Biochemist: The target is the Staphylococcus aureus UPF0346 protein SaurJH9_1481: MKNYSFYQFVMTVRGRHDDKGRLAEEIFDDLAFPKHDDDFNILSDYIETHGDFTLPMSVFDDLYEEYTEWLKF

The starting antibody Fv, numbered sequentially along each chain, is: VH: EVQLVQSGAEVKKPGESLKISCKGSGYTFSKQRIGWVRQMPGKGLEWMGMIFPKLSKTRYSPSFQGQVTISADKSITTAYLQWSSLKASDTAMYYCARRDIEQRIPIYDPWGQGTLVTVSS VL: DIVMTQTPLSSPVTLGQPASISCRSSQSLLKKNGKVQLSWLQQRPGQPPRLLIYKSNIRFSGVPDRFSGSGAGTDFTLKISRVEAEDVGVYYCMQTIKYPRTFGGGTKVEIK

A model of the two together, with the target as the first chain:
Amino acid sequence: MKNYSFYQFVMTVRGRHDDKGRLAEEIFDDLAFPKHDDDFNILSDYIETHGDFTLPMSVFDDLYEEYTEWLKF
Amino acid sequence: EVQLVQSGAEVKKPGESLKISCKGSGYTFSKQRIGWVRQMPGKGLEWMGMIFPKLSKTRYSPSFQGQVTISADKSITTAYLQWSSLKASDTAMYYCARRDIEQRIPIYDPWGQGTLVTVSS
Amino acid sequence: DIVMTQTPLSSPVTLGQPASISCRSSQSLLKKNGKVQLSWLQQRPGQPPRLLIYKSNIRFSGVPDRFSGSGAGTDFTLKISRVEAEDVGVYYCMQTIKYPRTFGGGTKVEIK
Repeated sequence: MKNYSFYQFVMTVRGRHDDKGRLAEEIFDDLAFPKHDDDFNILSDYIETHGDFTLPMSVFDDLYEEYTEWLKF
Repeated sequence: EVQLVQSGAEVKKPGESLKISCKGSGYTFSKQRIGWVRQMPGKGLEWMGMIFPKLSKTRYSPSFQGQVTISADKSITTAYLQWSSLKASDTAMYYCARRDIEQRIPIYDPWGQGTLVTVSS
Repeated sequence: DIVMTQTPLSSPVTLGQPASISCRSSQSLLKKNGKVQLSWLQQRPGQPPRLLIYKSNIRFSGVPDRFSGSGAGTDFTLKISRVEAEDVGVYYCMQTIKYPRTFGGGTKVEIK
């Protein structure tokens, strides 16, 4: 099992031509993003209440699901 | 058209267990977040907690942590609220509500019709 | 937890007259981007709650224009410009900026 952070995973998503890639760029551009937190509820709260995020919450939920699958490799 | 349909009214005795349900329809239930709200007789609304069924992620209001269990079965598009041992003070109407994750802004719509739970002391 | 305080507890109103409901939060509901995370819900007798207004002042789909919301920071108001018989019920404010979500205690609108 990998022990990489959600933020490290998001860095691999940057450059994609879809909503996940767009959210990844928004996360990268947010200098205050909690880079060391991997908890779904903490990250969800942050996306919901902070920064200039524009994507629907469903995009974050899908991205987090992909992160959990990615950790299995 | 999204709908949330809750299980029927329950009459129970203190100490009994209970599991009530909230079945979603209209589209992909597993990708939604479902919240539970209590309304005691003649009282206001209290947010109990919520679940994201796809990843089985839950959170609870501190007032309800350890008092109830929120769960889901995404294969039948259903969220659950359950008690291991009911108290008379659990007598209330219980609503489920969808946190609409296609909205950037947190809104709760639709709401289920409610499930009345009566616990006779 | 953010405490939400509603006034009045009961608002008896003559048909066709205005009603005004106040909600105060113990903390600011304003996000850093200027958006306000306050909703108003209507609960008609025997019915589940129904979303009326979000972002403090935006009417949800299907809500009549006699309902309006205003306010900023910690002080919010729901107004019904001309109360109709179908407006009888209990109105709740709800903050959605923090978990747990919290509600005002409710305001009962009824016909005199």

Every structure we discuss, and every gain, loss or tie in binding, is computed rather than measured.

The first step is heavy-chain I101T + light-chain K31R + T96V. Ile101 lies against target Met57 and Ser58, pairing with their backbone; Lys31 touches target Glu48 and Thr49; Thr96 has no steady contact. Would this strengthen the grip?

Structural biologist: Yes, predicted binding strengthens slightly, and this becomes the parent. Thr101 keeps the same contacts, Arg31 shifts a hydrogen bond from target Glu48's backbone to Thr49's, and Val96 grazes Glu48. No single substitution can take the credit.

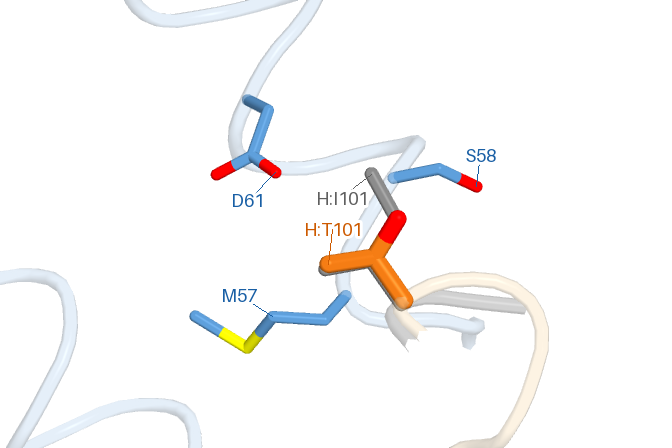
Heavy-chain I101T beside target Met57, Ser58 and Asp61, with the old side chain gray, the new orange and the target blue. Here and below, any dashes link polar atoms that lie close in one sampled model; the text counts only contacts that most of the models share.

Biochemist: Heavy-chain Arg33 contacts target Phe40, Ser44 and Asp61, heavy-chain Arg99 meets target Glu48 and Met57, and light-chain Arg31 touches target Thr49. Does heavy-chain R33F + R99F + light-chain R31T bind more tightly than the parent?

Structural biologist: No, predicted binding is far weaker, and the pose is too uncertain to assign contacts. Phenylalanines cannot replace the salt bridges to target Asp61 and Glu48, a plausible cause.

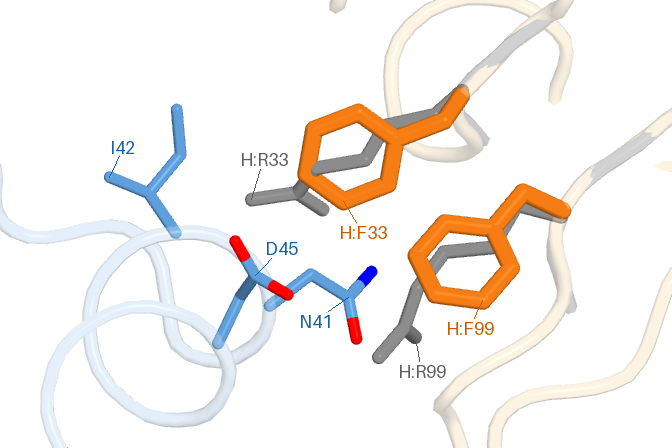
Heavy-chain R33F + R99F, with the parent overlaid on the new pose, near target Asn41, Ile42 and Asp45.

Biochemist: What would you anticipate from heavy-chain R33W + light-chain R31N, which replaces two of those arginines but keeps Arg99?

Structural biologist: A large predicted decline, again without a reliable pose. Bulky, uncharged tryptophan may be a poor partner for target Asp61, though the light-chain change could contribute.

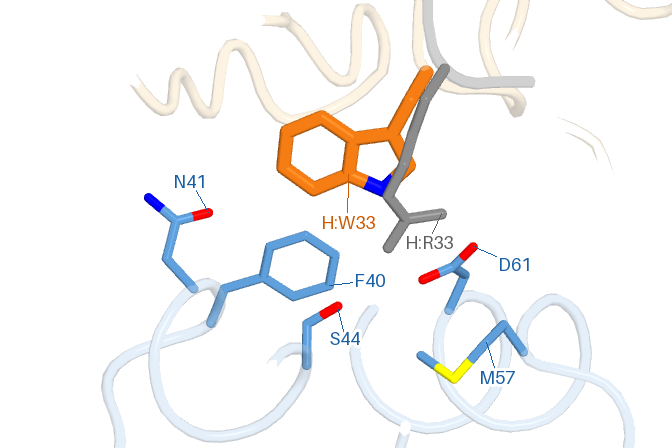
Heavy-chain R33W with target Phe40, Asn41, Ser44, Met57 and Asp61.

Biochemist: What's the verdict on heavy-chain F52E + R59Q + R104Y? Phe52 rests on target Phe40 and Asp61, Arg59 pairs with target Asp45, and Arg104 hydrogen-bonds to the target backbone at Ile47, Glu48 and Phe53.

Structural biologist: Unfavorable: weaker computed binding. Glu52 puts a negative charge beside target Asp61, Gln59 loses the salt bridge, and Tyr104 keeps the backbone bond only to Ile47. Repulsion and lost polar contacts may share the blame.

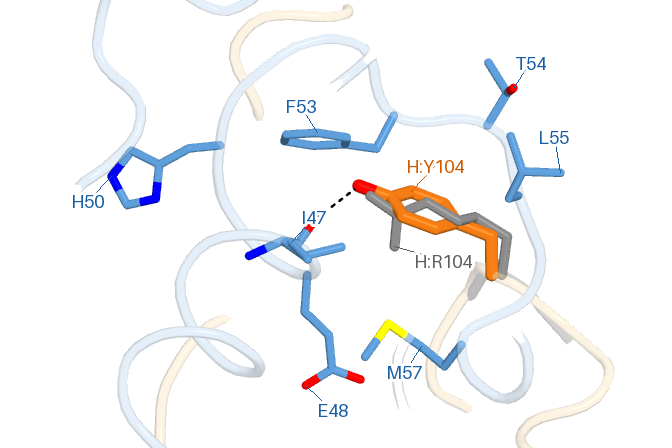
Heavy-chain R104Y with target residues including Ile47, Glu48, Phe53 and Leu55.

Biochemist: Would heavy-chain F52Y + K57A strengthen the grip? Both existing residues lean on target Phe40.

Structural biologist: No, modelled binding stays roughly where it was, so the parent stands. Both positions still touch Phe40, and the tyrosine hydrogen-bonds to target Glu65. Heavy-chain Lys31 gains salt bridges to target Asp62 and Glu65 while heavy-chain Lys54 loses its bridge to Glu65, so gains and losses may cancel.

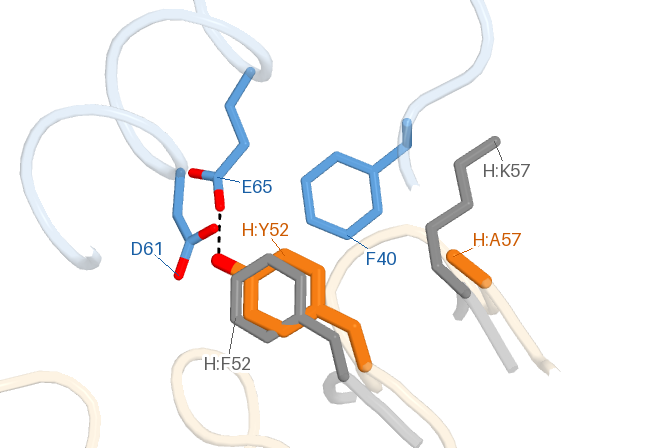
Heavy-chain F52Y + K57A with target Phe40, Asp61 and Glu65.

Biochemist: Does heavy-chain F52Y + I105D bind more tightly than the parent? Ile105 has no lasting target contact.

Structural biologist: Yes, it is predicted to, and it becomes the parent. Tyr52 and heavy-chain Lys31 again engage the target's acidic patch, and light-chain Tyr99 gains a hydrogen bond to target Glu48. Asp105 makes no steady contact. It may help indirectly, or K57A may have masked a benefit of the tyrosine.

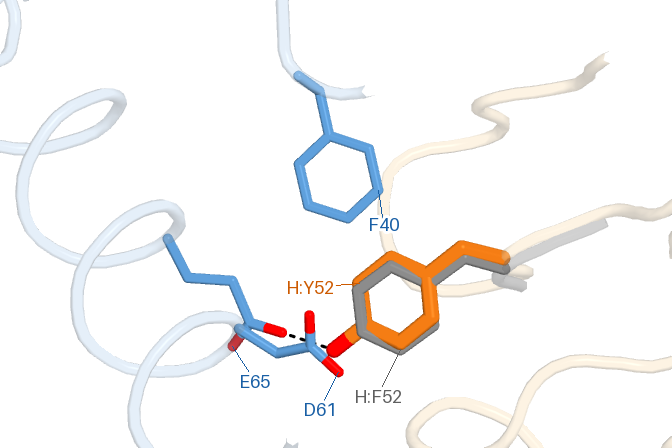
Heavy-chain F52Y with target Phe40, Asp61 and Glu65.

Biochemist: What would you expect from light-chain I97F + R101Y? Ile97 grazes target Thr49, and Arg101 forms a salt bridge with target Glu48.

Structural biologist: Essentially no predicted change, so it isn't kept. Phe97 still only grazes Thr49, and Tyr101 hydrogen-bonds to Glu48. Heavy-chain Arg33 picks up a bridge to that glutamate, perhaps compensating.

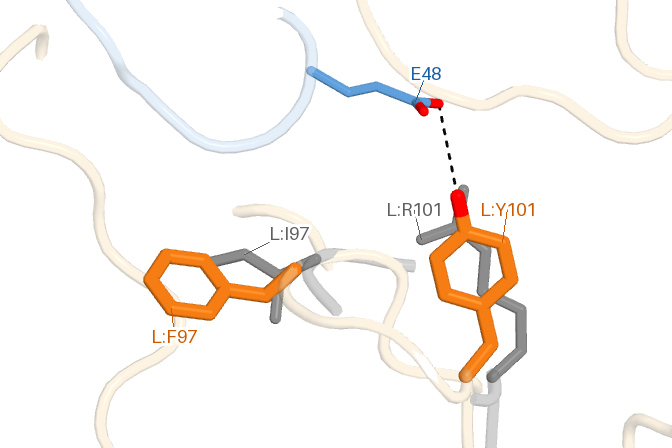
Light-chain I97F + R101Y with target Glu48.

Biochemist: And the verdict on light-chain N33D + V36I + I97F? Asn33 brushes target Asp52, Ile97 brushes target Thr49, and Val36 has no steady partner.

Structural biologist: Favorable: stronger predicted binding, and a new parent. Phe97 now sits against Thr49, while Asp33 and Ile36 make no stable contact. The larger ring may fill space there, but its earlier appearance brings no net gain, so the accompanying substitutions may matter.

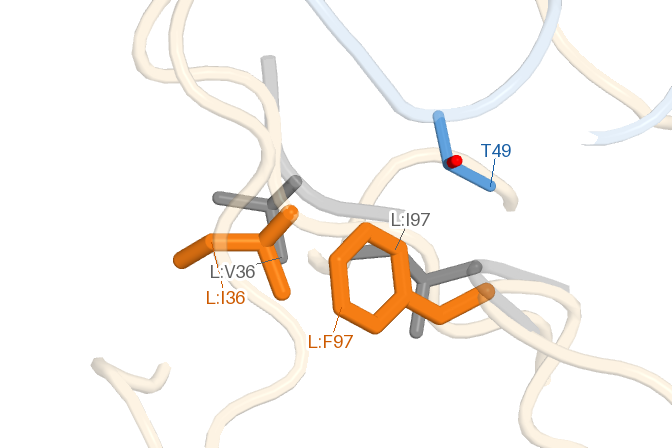
Light-chain V36I + I97F with target Thr49.

Biochemist: Would heavy-chain R33Y + K54S + light-chain R101H tighten the hold? The arginines bridge to target Asp61 and Glu48 respectively, and Lys54 lies against target Glu65.

Structural biologist: No, it weakens the predicted grip. Tyr33 hydrogen-bonds to Asp61 but loses target Ser44, Ser54 bonds to Glu65, and His101 lets go of Glu48. Neutral hydrogen bonds probably repay only part of the lost charge pairing.

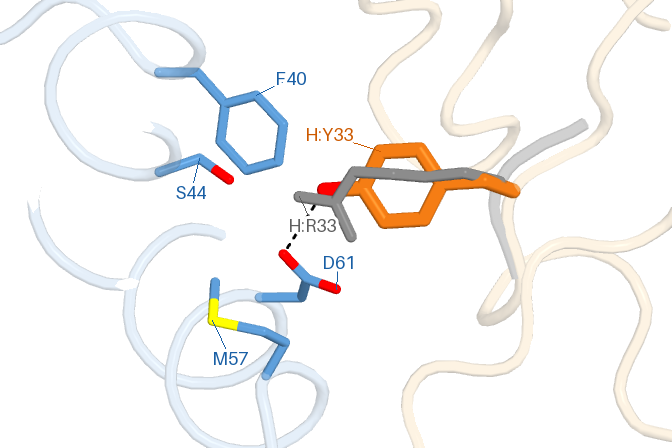
Heavy-chain R33Y with target Phe40, Ser44, Met57 and Asp61.

Biochemist: Does heavy-chain R33Y + light-chain R101Y, replacing just those arginines, bind more tightly?

Structural biologist: No, computed binding is far weaker, although the tyrosines hydrogen-bond to target Asp61 and Glu48. Since R101Y is tolerated in an earlier combination, suspicion falls on losing Arg33, or on losing both charges together.

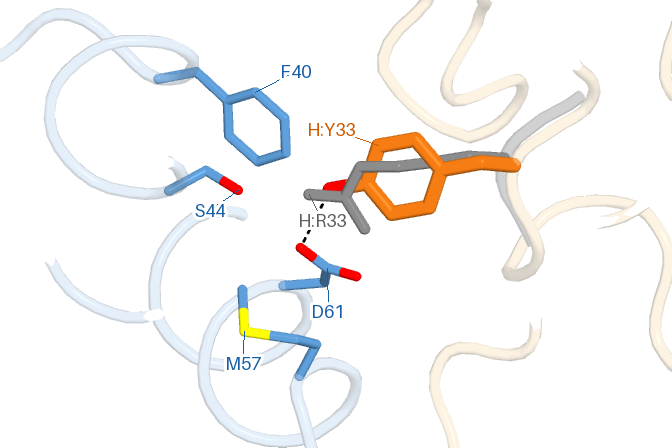
Heavy-chain R33Y amid target Phe40, Ser44, Met57 and Asp61.

Biochemist: What do you anticipate for heavy-chain R99K + T101I? Arg99 pairs with target Glu48, and Thr101 with the backbone of target Met57 and Ser58.

Structural biologist: A slight predicted decline. Both replacements keep those interactions, so the local contacts don't explain it. Elsewhere, heavy-chain Lys31 loses its bridge to target Glu65, and heavy-chain Leu55 leaves target Phe40.

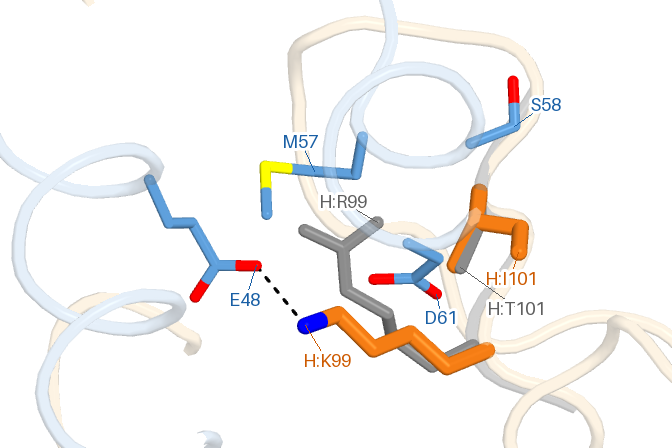
Heavy-chain R99K + T101I with target Glu48, Met57, Ser58 and Asp61.

Biochemist: What's the verdict on heavy-chain R59L + T101L? That changes the same threonine, plus the arginine touching target Asn41 and Asp45.

Structural biologist: Unfavorable: much weaker modelled binding. Leu59 loses the Asp45 salt bridge, and Leu101 keeps the backbone pairing but drops a further hydrogen bond to target Ser58. Heavy-chain Lys31 and Tyr52 also lose their polar links to the target's Asp62 and Glu65 patch, suggesting a wider disturbance.

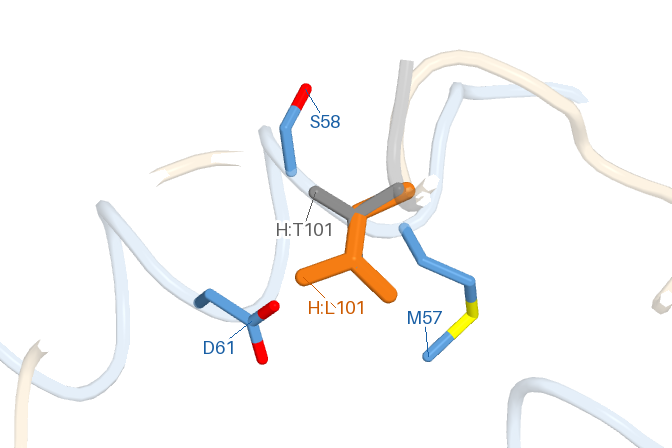
Heavy-chain T101L with target Met57, Ser58 and Asp61.

Biochemist: Would heavy-chain S56G + Q103T + light-chain I58D strengthen binding? Gln103 skims target Pro56 and Met57, and the others have no consistent contact.

Structural biologist: No, predicted binding stays about level, and the parent remains. Thr103 skims the same residues and the other two stay disengaged, which probably explains the tolerance.

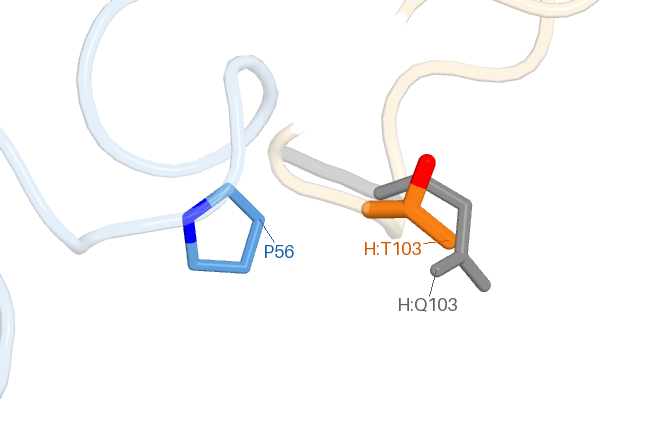
Heavy-chain Q103T with target Pro56.

Biochemist: Does heavy-chain Y52R + light-chain D33H + V96N bind more tightly? Tyr52 touches target Phe40, Asp61 and Glu65, Asp33 has no steady partner, and Val96 grazes target Glu48.

Structural biologist: No, predicted binding is weaker, despite Arg52 bridging to target Asp61 and Asp62 and His33 bonding to target Gly51's backbone. The tyrosine's hydrogen bond goes, Asn96 makes no steady contact, and heavy-chain Leu55 leaves target Tyr64. The added salt bridges may not make up for a poorer fit.

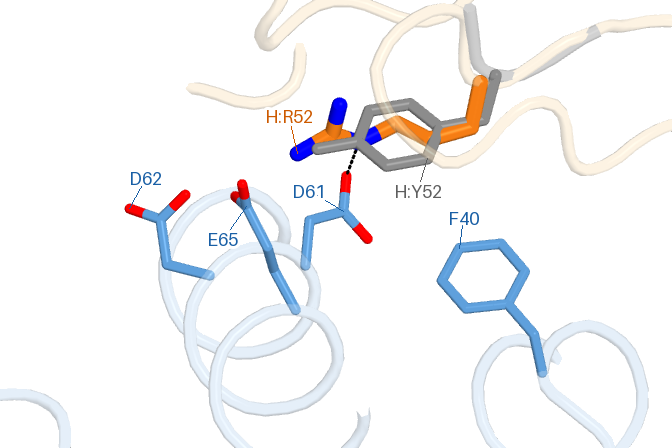
Heavy-chain Y52R with target Phe40, Asp61, Asp62 and Glu65.

Biochemist: What would you expect from heavy-chain T58L + R59S + light-chain K32T? Thr58's backbone bonds to target Asn41, Arg59 bridges to target Asp45, and Lys32 brushes target His50 and Gly51.

Structural biologist: Essentially no computed change, so the parent stays. Leu58 retains the backbone bond, Ser59 gives up the bridge, and Thr32 bonds to Gly51's backbone. The Asp45 bridge therefore looks replaceable, and its loss alone may not explain the earlier declines.

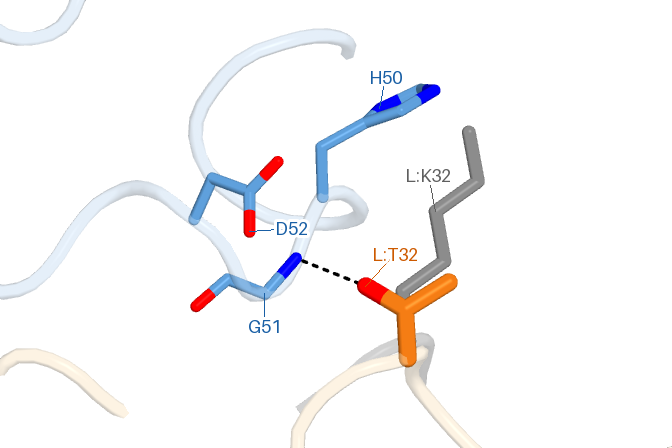
Light-chain K32T with target His50, Gly51 and Asp52.

Biochemist: What's the verdict on heavy-chain K57I + P106Y? Lys57 rests on target Phe40, and Pro106 on target Glu48.

Structural biologist: Indifferent: no real predicted change, and it isn't carried forward. Both contacts persist and Tyr106 also reaches target Met57, but heavy-chain Arg33 loses target Ser44 and heavy-chain Thr101 loosens on target Ser58, possibly offsetting the extra packing.

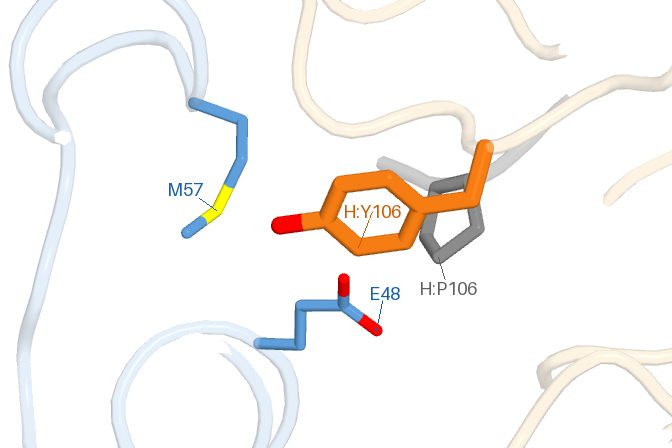
Heavy-chain P106Y with target Glu48 and Met57.

Biochemist: Would light-chain S56G + R101H strengthen the grip? Ser56 has no stable contact, and Arg101 bridges to target Glu48.

Structural biologist: No, predicted binding stays roughly the same. Neither new residue holds the target. Heavy-chain Arg99 still pairs with Glu48, which may make the light-chain bridge dispensable.

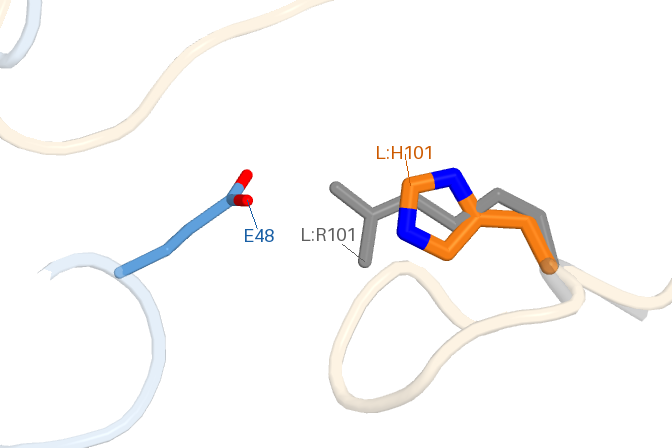
Light-chain R101H with target Glu48.

Biochemist: Which design comes out best overall?

Structural biologist: The current parent, carrying heavy-chain F52Y + I101T + I105D and light-chain K31R + N33D + V36I + T96V + I97F. It has a confidently modelled interface and is predicted to bind far better than the start: VH: EVQLVQSGAEVKKPGESLKISCKGSGYTFSKQRIGWVRQMPGKGLEWMGMIYPKLSKTRYSPSFQGQVTISADKSITTAYLQWSSLKASDTAMYYCARRDTEQRDPIYDPWGQGTLVTVSS VL: DIVMTQTPLSSPVTLGQPASISCRSSQSLLRKDGKIQLSWLQQRPGQPPRLLIYKSNIRFSGVPDRFSGSGAGTDFTLKISRVEAEDVGVYYCMQVFKYPRTFGGGTKVEIK

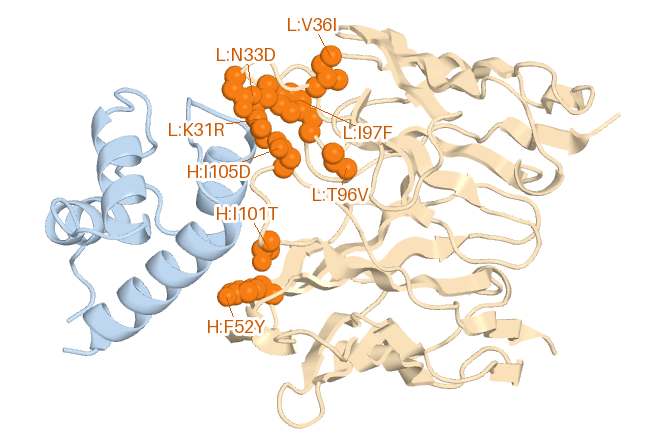
The final complex, with the target pale blue, the binder pale orange and side chains that differ from the start as orange spheres.

Biochemist: So what does this target want from a binder?

Structural biologist: The predictions favor well-placed positive charges facing its acidic helices. Heavy-chain Arg33, against target Phe40, Ser44 and Asp61, has the strongest case: every variant with an aromatic there fares worse, though none changes it alone. Heavy-chain Arg99 pairs with target Glu48, and heavy-chain Lys31 with target Asp62 and Glu65.

Around those charges, they favor an aromatic at heavy-chain 52, beside Leu55 on target Phe40, with tyrosine also reaching Glu65. The best design has a compact threonine at heavy-chain 101 pairing with the backbone of target Met57 and Ser58, heavy-chain Arg104 bonding to the backbone of target Ile47 and Phe53, and light-chain Arg31 and Phe97 against target Thr49.

Heavy-chain 57 and 59 and light-chain 101 tolerate change in some combinations. The predictions disfavor combinations that remove heavy-chain Arg33, put either charge at heavy-chain 52, or place leucines at both heavy-chain 59 and 101.